Designing an antibody Fv against reactive intermediate/imine deaminase

The target is reactive intermediate/imine deaminase from Lacticaseibacillus: MIKRLTSTNAPAPIGSYSAATQIGSVLFTSGQLPFIPESKDIPDGIIAQTKQVMANLNHILVDNGTSFDHVAKTTVYINDLKLLPTFDQVYRSYFHDGFPARTAVLVSELPAQTLLEVDMVAEVPED

The starting Fv, numbered sequentially along each chain, is: VH: QVQLVQSEAEVKKPGSSVKVSCKASGGTSDNYLLSWVRQAPGQGLEWMGGIYALDNEPNYAQKFQGRVTITADKSTSTAYMELSSLRSEDTAVYYCARQDLDYDIFYTGGFQYWGQGTLVTVSS VL: DIQMTQSPSSLSASVGDRVTITCRASQSVGNDLNWYQQKPGKAPKLLIYAADNLESGVPSRFSGSGSGTDFTLTISSLQPEDFATYYCQQMHREPFTFGQGTKVEIK

A model of the two together, with the target as the first chain:
């Protein structure tokens, strides 16, 4: 059975999607853009935008019983490949013992002219 | 290929400030982290903070927060570290150190380029 | 902050010896661990990045291994120019902390 999940501390969905879904013990986040919750402002630059995307993802994971250390897969959509090394230097600090599988791909444009969008697939550990 | 040249040694009194410069030459990258690392006499290396060239955004180790300011001037390819409220334990060699973050050179995970170091002596 | 502890703090060795230096992190740093060599009066020089990647121009007798919290730098056959102090450094999370150093001296 597919559960449709929410996160009160991440930006509210503004379209036809859930913040996350879960089937069995596997959780899928929606793609997260670097919107600051409530204000919907976008911080300047790749460092601040990566931190904001990771904060938004963290809220979704934690509010639904998991964490970055249970993430199996990350997918990164980025609008300039030259930003990847800087993204990676920020991104990697959120994982403590190894890294999820990852795809990073160049896209021509992202919503609201943001620099990146990230989604994750995570396990939800049993009680 | 990148060379980092730092300003000359300085002698300072307690309570004053010091500003050390680090000028880069060579290389073509505009995406890098430039950090400041100090080494007290006979002691190890201590990361103080750094500045990302892409965003011109500094970050500091908490130990130095409020006393250190790191800036960069892209027009002169020069970074600066200013340490205020100097104490005798701030006597050290101060290095600038650079990590290039260019996509084309495929992740370099460490400080590949170092300045020659600037000795700052704090004595009354 | 992530604490980095090297062992030993110093060692004596002869030319041709195999030298092993360890570095332990207080929490996991994945593979975000660098090794530097420093000679007296000189700036540090990068040897190994991302735990086991040899920096360009560094002799192949140097190698790194490990992940998580436990890392090792190995010099397979010590040369006269290898007598120096060695530092590990994590770059997993700011502040990018260094180990206290390991001095390798001639026996």
């Amino acid at each position: 059975m597919i559960k449709r999940l929410t996160s009160t501390n991440a930006p509210a969905p503004i379209g036809s999607y859930s913040a996350a879904t879960q089937i069995g013990s596997v959780l899928f986040t929606s793609g997260q853009l670097p919107f600051i919750p409530e204000s919907k402002d976008i911080p300047d630059g790749i460092i601040a935008q990566t931190k904001q995307v990771m904060a938004n993802l963290n809220h979704i994971l934690v509010d639904n019983g998991t964490s970055f250390d249970h993430v199996a897969k990350t997918t990164v959509y980025i609008n300039d490949l030259k930003l990847l090394p800087t993204f990676d230097q920020v991104y990697r600090s959120y994982f403590h013992d190894g890294f999820p599988a990852r795809t990073a791909v160049l896209v021509s444009e992202l919503p609201a002219q943001t620099l990146l969008e990230v989604d994750m697939v995570a396990e939800v550990p049993e009680d | 290929q990148v060379q980092l040249v730092q300003s000359e040694a300085e002698v300072k009194k307690p309570g004053s400030s010091v500003k050390v410069s680090c000028k880069a030459s060579g290389g073509t990258s505009d995406n890098y982290l430039l950090s400041w690392v100090r080494q007290a006499p006979g002691q190890g290396l201590e990361w103080m903070g750094g500045i990302y060239a892409l965003d011109n955004e500094p970050n500091y180790a908490q130990k130095f927060q409020g006393r250190v300011t790191i800036t960069a001037d892209k027009s002169t390819s020069t970074a600066y570290m200013e340490l205020s409220s100097l104490r005798s334990e701030d006597t050290a060699v101060y290095y600038c150190a650079r990590q290039d973050l260019d996509y084309d050179i495929f992740y370099t995970g460490g400080f590949q380029y170092w300045g020659q170091g600037t000795l700052v002596t704090v004595s009354s | 902050d992530i604490q980095m502890t090297q062992s030993p703090s110093s060692l004596s060795a002869s030319v041709g010896d195999r030298v092993t230096i360890t570095c332990r992190a207080s929490q996991s740093v994945g593979n975000d661990l660098n090794w530097y060599q420093q000679k007296p009066g000189k700036a540090p020089k990068l040897l190994i990045y991302a735990a086991d990647n040899l920096e360009s121009g560094v002799p192949s007798r140097f190698s790194g291994s490990g992940s998580g919290t436990d890392f090792t730098l190995t010099i397979s056959s010590l040369q006269p120019e290898d007598f120096a102090t060695y530092y590990c450094q994590q770059m997993h999370r700011e502040p990018f902390t260094f180990g206290q150093g390991t001095k390798v001296e001639i026996k």

All structures and binding effects here are computed, not measured.

Trial 1. Problem: Heavy Tyr52 to Leu, light Gly30 to His and light Glu94 to Asp: gain, loss, or wash?

Solution: A predicted gain, and this becomes the reference. The pose shifts, and heavy Leu52 keeps target Thr86 but gives up target Ile47 and Gln89. Both light positions previously lacked steady contacts. Now His30 hydrogen-bonds to the target Phe95 backbone and rests against target His96 and Phe99, while Asp94 forms a salt bridge with target Lys51. These additions may outweigh the losses.

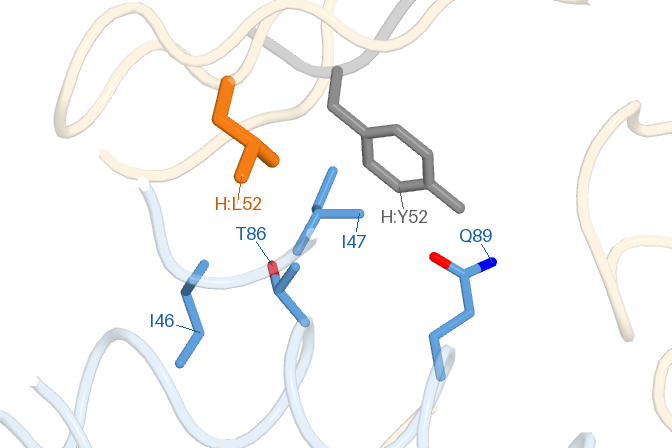
Heavy Tyr52 to Leu, old side chain gray and new orange, with target Ile47, Thr86 and Gln89 in blue. Only one of the repeated predictions is pictured each time, with dashes for its possible hydrogen bonds; a bond that most other predictions lack is treated as absent in the text.

Trial 2. Problem: Do heavy Asn31 to Asp, Ala53 to Pro and Asp55 to Gln make a tighter or looser binder than the reference?

Solution: Far looser, by prediction. No reliable pose emerges, so contacts cannot explain why. Heavy Asn31 bonds to the target Lys82 backbone in the reference, which stays.

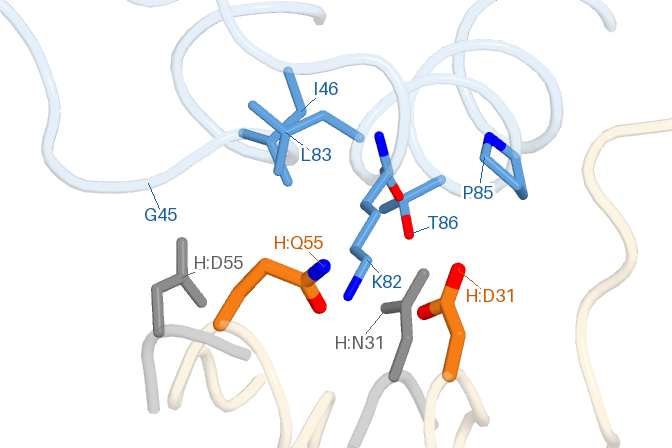
Heavy Asp55 to Gln and Asn31 to Asp, with target Gly45, Ile46 and Lys82.

Trial 3. Problem: Would heavy Leu33 to Ile, heavy Asp55 to Gln and light Met91 to Gln help or hurt?

Solution: They are predicted to help, giving a new reference. Heavy Asp55 only grazes the target, whereas the longer, neutral Gln bonds to the target Ile46 backbone and lies against target Ile46 and Leu83, plausibly suiting this nonpolar patch. Heavy Tyr107 also engages target Asp88 and Gln89. Heavy Ile33 makes little contact, and light Gln91 loses a backbone bond to target Gln89.

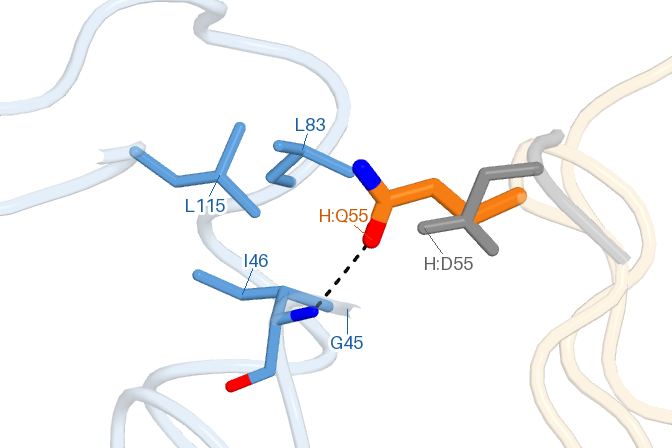
Heavy Asp55 to Gln, with target Gly45, Ile46 and Leu83.

Trial 4. Problem: With heavy Leu101 to Ile, heavy Tyr107 to Phe and light Phe96 to Leu, is binding going to be worse?

Solution: Yes, far worse in the model. Heavy Ile101 still meets target Pro85, but heavy Phe107 loses the tyrosine's hold on target Asp88, Gln89 and Arg92, and light Leu96 leaves target Gln89. Uncovering this helix is a likely cost.

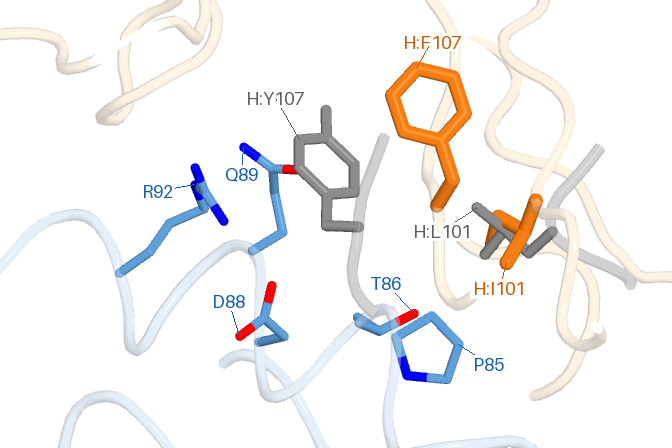
Heavy Tyr107 to Phe and Leu101 to Ile, with target Pro85, Asp88, Gln89 and Arg92.

Trial 5. Problem: Will heavy Asp104 to Val, light His92 to Ala and light Arg93 to Leu let the binder engage more strongly?

Solution: No, much less strongly, by prediction. Heavy position 104 has little contact to lose. Light Ala92 scarcely reaches target Ser93, where histidine packs, and light Leu93 loses arginine's bond to that residue's backbone. This spot may prefer larger polar partners.

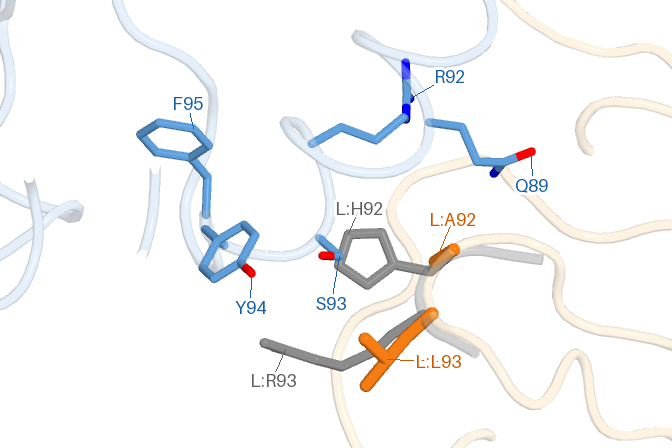
Light His92 to Ala and Arg93 to Leu, with target Gln89 and Ser93.

Trial 6. Problem: Heavy Asp30 to Thr, heavy Leu54 to Phe and light His92 to Gly: gain, loss, or wash?

Solution: A large predicted loss. Heavy Phe54 extends from target Lys82 onto Asp80 and Leu83, but neutral heavy Thr30 forfeits the salt bridge to that lysine. Light Gly92 only brushes target Ser93, and heavy Tyr107 loses contacts. The added aromatic packing apparently cannot compensate.

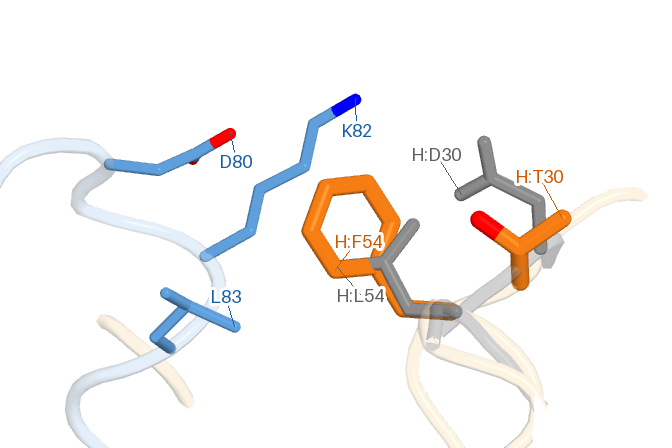
Heavy Leu54 to Phe and Asp30 to Thr, with target Asp80, Lys82 and Leu83.

Trial 7. Problem: Is the variant with heavy Glu57 to Asp, Ile105 to Arg and Phe106 to Trp tighter or looser?

Solution: Looser, as modelled. Heavy Glu57 bonds to the backbone of target Ile46, Ile47 and Ala48, at a helix start, where exposed amides generally welcome a carboxylate. Asp, one carbon shorter, seems unable to reach. The other two positions remain marginal, while heavy Tyr107 and light Phe96 lose contacts.

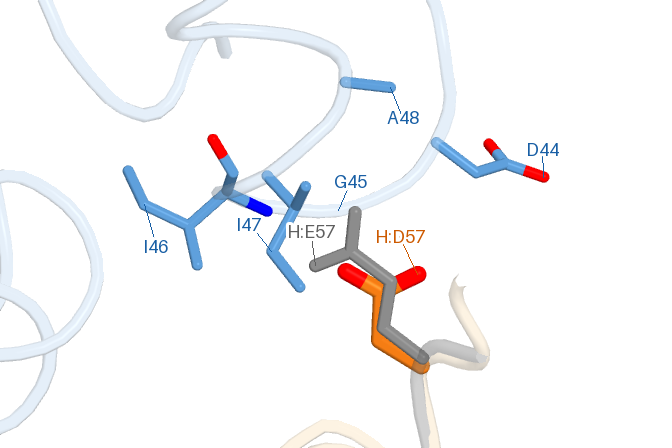
Heavy Glu57 to Asp, with target Asp44 through Ala48.

Trial 8. Problem: Are heavy Leu52 to Ile, light Arg93 to Lys and light Asp94 to Val going to worsen binding?

Solution: Yes, predicted binding is far worse. Valine cannot keep the salt bridge to target Lys51, but without a trustworthy pose the cause remains uncertain.

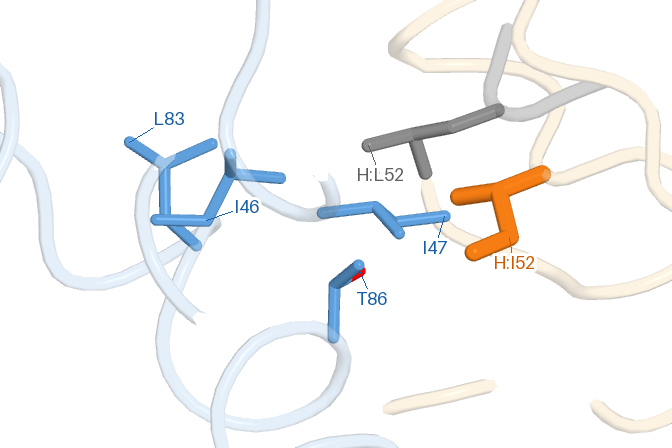
Heavy Leu52 to Ile, with target Ile47 and Thr86.

Trial 9. Problem: Will heavy Asn31 to Arg, heavy Phe106 to Leu and light Arg93 to Gly strengthen engagement?

Solution: No, it is computed to be much weaker. Heavy Leu106 settles against target Leu84 and Pro85, but heavy Arg31 and light Gly93 lose bonds to the backbones of target Lys82 and Ser93, respectively. The heavy Asp30 salt bridge also goes. These polar losses probably dominate.

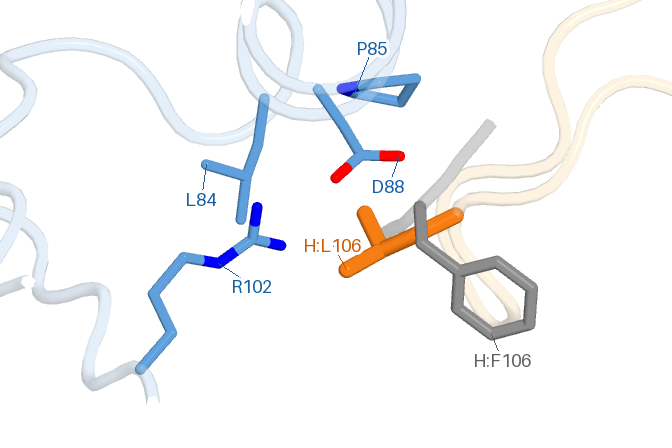
Heavy Phe106 to Leu, with target Leu84, Pro85 and Asp88.

Trial 10. Problem: Heavy Asn59 to Asp, light Ser28 to Asn and light Asp32 to Glu: gain, loss, or wash?

Solution: A predicted wash, so the reference stays. Heavy Asp59 turns a hydrogen bond with target Lys51 into a salt bridge, light Asn28 gains a bond to the target His96 backbone, and light Glu32 preserves the pairing with target Arg92. Contacts lost by heavy Tyr107 may offset the additions.

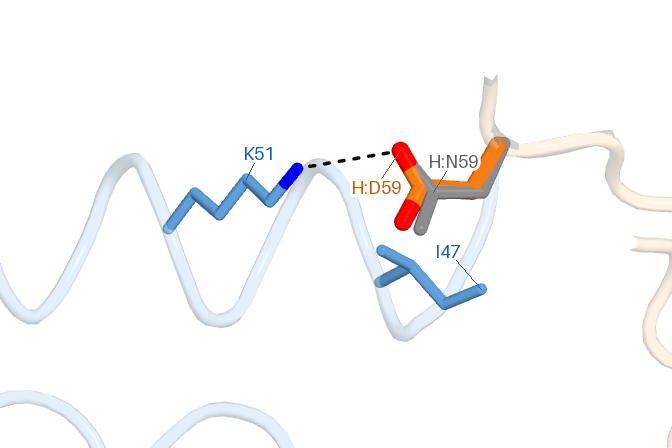
Heavy Asn59 to Asp, with target Ile47 and Lys51.

Trial 11. Problem: Do heavy Leu54 to Ser, heavy Tyr107 to Phe and light Asp94 to Phe give tighter or looser binding?

Solution: Much looser, by prediction. Heavy Ser54 gives up leucine's packing against target Lys82, and heavy Phe107 again disengages, hinting that the tyrosine hydroxyl helps seat the loop. Light Phe94 trades the salt bridge to target Lys51 for contact with target Ile47 and Gln89.

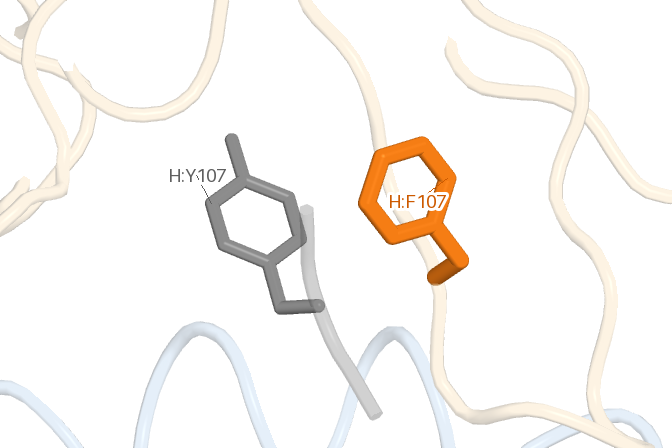
Heavy Tyr107 to Phe, the old binder laid onto the new pose, with no target residue near enough to draw.

Trial 12. Problem: Would light Arg93 to Tyr, Asp94 to Asn and Phe96 to Thr help or hurt?

Solution: They are predicted to hurt greatly. The original residues hold target Ser93, Lys51 and Gln89, respectively. Replacing all three may unseat the loop, though there is no dependable pose to inspect.

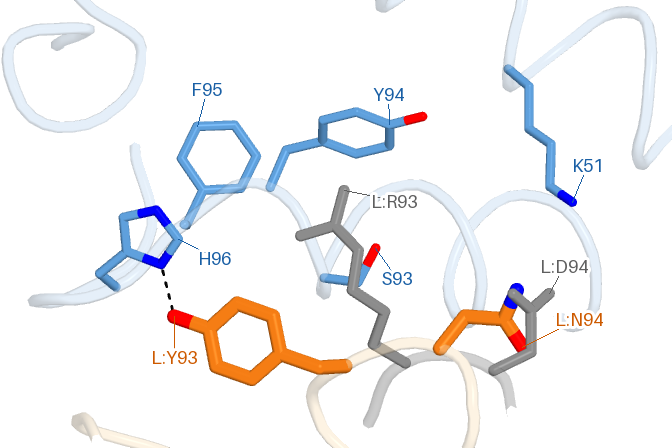
Light Arg93 to Tyr and Asp94 to Asn, with target Lys51 and Ser93.

Trial 13. Problem: With light Asp32 to Trp, Asp94 to Ile and Phe96 to Leu, is the Fv going to bind worse?

Solution: Yes, worse in the model. Light Trp32 lies against target Arg92 and Phe99, but the salt bridges to target Arg92 and Lys51 vanish, and light Leu96 only skims target Gln89. Nonpolar bulk seems a poor substitute for acids facing these positive charges.

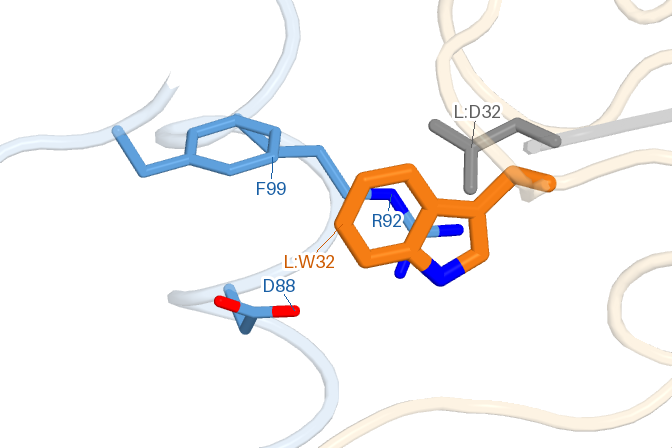
Light Asp32 to Trp, with target Arg92 and Phe99.

Trial 14. Problem: Will heavy Leu52 to Val, Ile105 to Leu and Phe106 to Ile let the binder engage more strongly?

Solution: No, about as strongly by prediction, and the reference stays. Heavy Val52 swaps target Thr86 for target Ile47, perhaps an even trade, and the other two positions have little contact before or after. Heavy Gln55 loses its hydrogen bond without evident net cost.

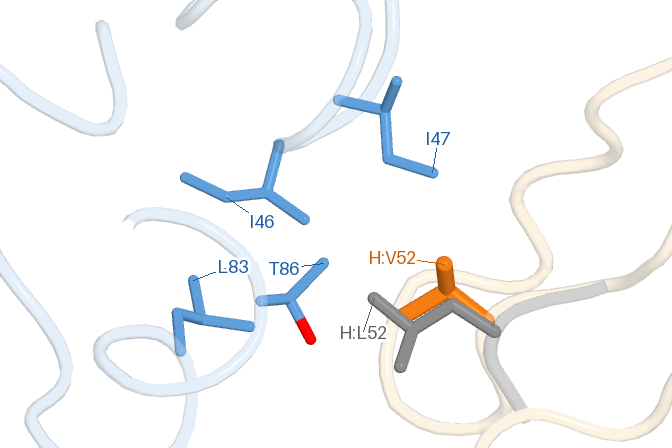
Heavy Leu52 to Val, with target Ile47 and Thr86.

Trial 15. Problem: Heavy Leu52 to Tyr, Glu57 to Tyr and Phe106 to Gly: gain, loss, or wash?

Solution: A large predicted loss. The pose shifts, and heavy Tyr52 regains target Ile47 and Gln89. Heavy Tyr57 bonds to target Lys51 but abandons glutamate's bonds to the helix start, a plausible cause. Heavy Gly106 makes no steady contact.

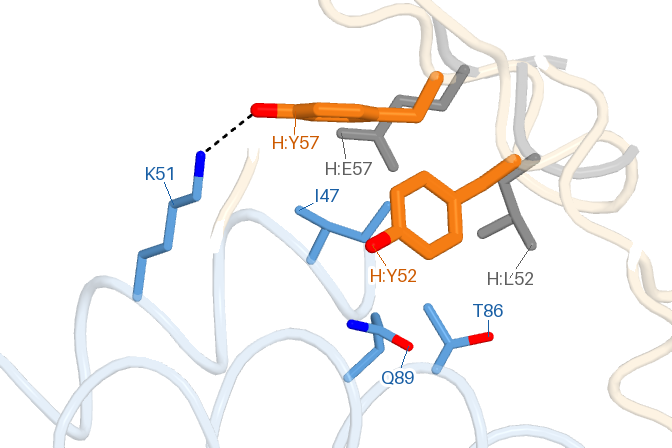
Heavy Glu57 to Tyr and Leu52 to Tyr, the old binder laid onto the new pose, with target Ile47, Lys51, Thr86 and Gln89.

The best design comes from trial 3 and carries heavy Ile33, Leu52 and Gln55 with light His30, Gln91 and Asp94. It is predicted to bind far better than the start, with moderate confidence in its interface.

Its sequence is: VH: QVQLVQSEAEVKKPGSSVKVSCKASGGTSDNYILSWVRQAPGQGLEWMGGILALQNEPNYAQKFQGRVTITADKSTSTAYMELSSLRSEDTAVYYCARQDLDYDIFYTGGFQYWGQGTLVTVSS VL: DIQMTQSPSSLSASVGDRVTITCRASQSVHNDLNWYQQKPGKAPKLLIYAADNLESGVPSRFSGSGSGTDFTLTISSLQPEDFATYYCQQQHRDPFTFGQGTKVEIK

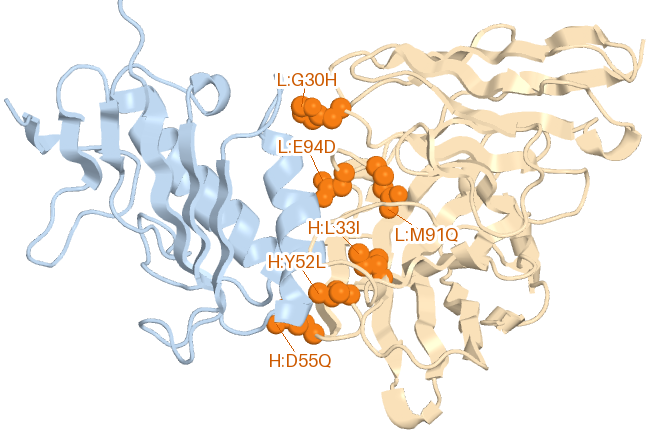
The whole final complex, target pale blue and binder pale orange, with side chains that differ from the start as orange spheres.

Because the changes come in groups, preferences at single positions are inferences. The predictions favor acids facing the target's positive charges: heavy Asp30 at target Lys82, light Asp94 at target Lys51, and light Asp32 or Glu32 at target Arg92. They also favor polar side chains that reach the target backbone: heavy Glu57 and Gln55 around target Ile46, heavy Asn31 at target Lys82, light His30 at target Phe95, and light Arg93 at target Ser93. Rings suit heavy Tyr107 and light Phe96 over target Gln89, and light His92 beside target Ser93, while heavy position 52 accepts Leu or Val.

The predictions disfavor shortening heavy Glu57, removing the heavy Tyr107 hydroxyl, shrinking light His92, and trading salt bridges for hydrophobic bulk.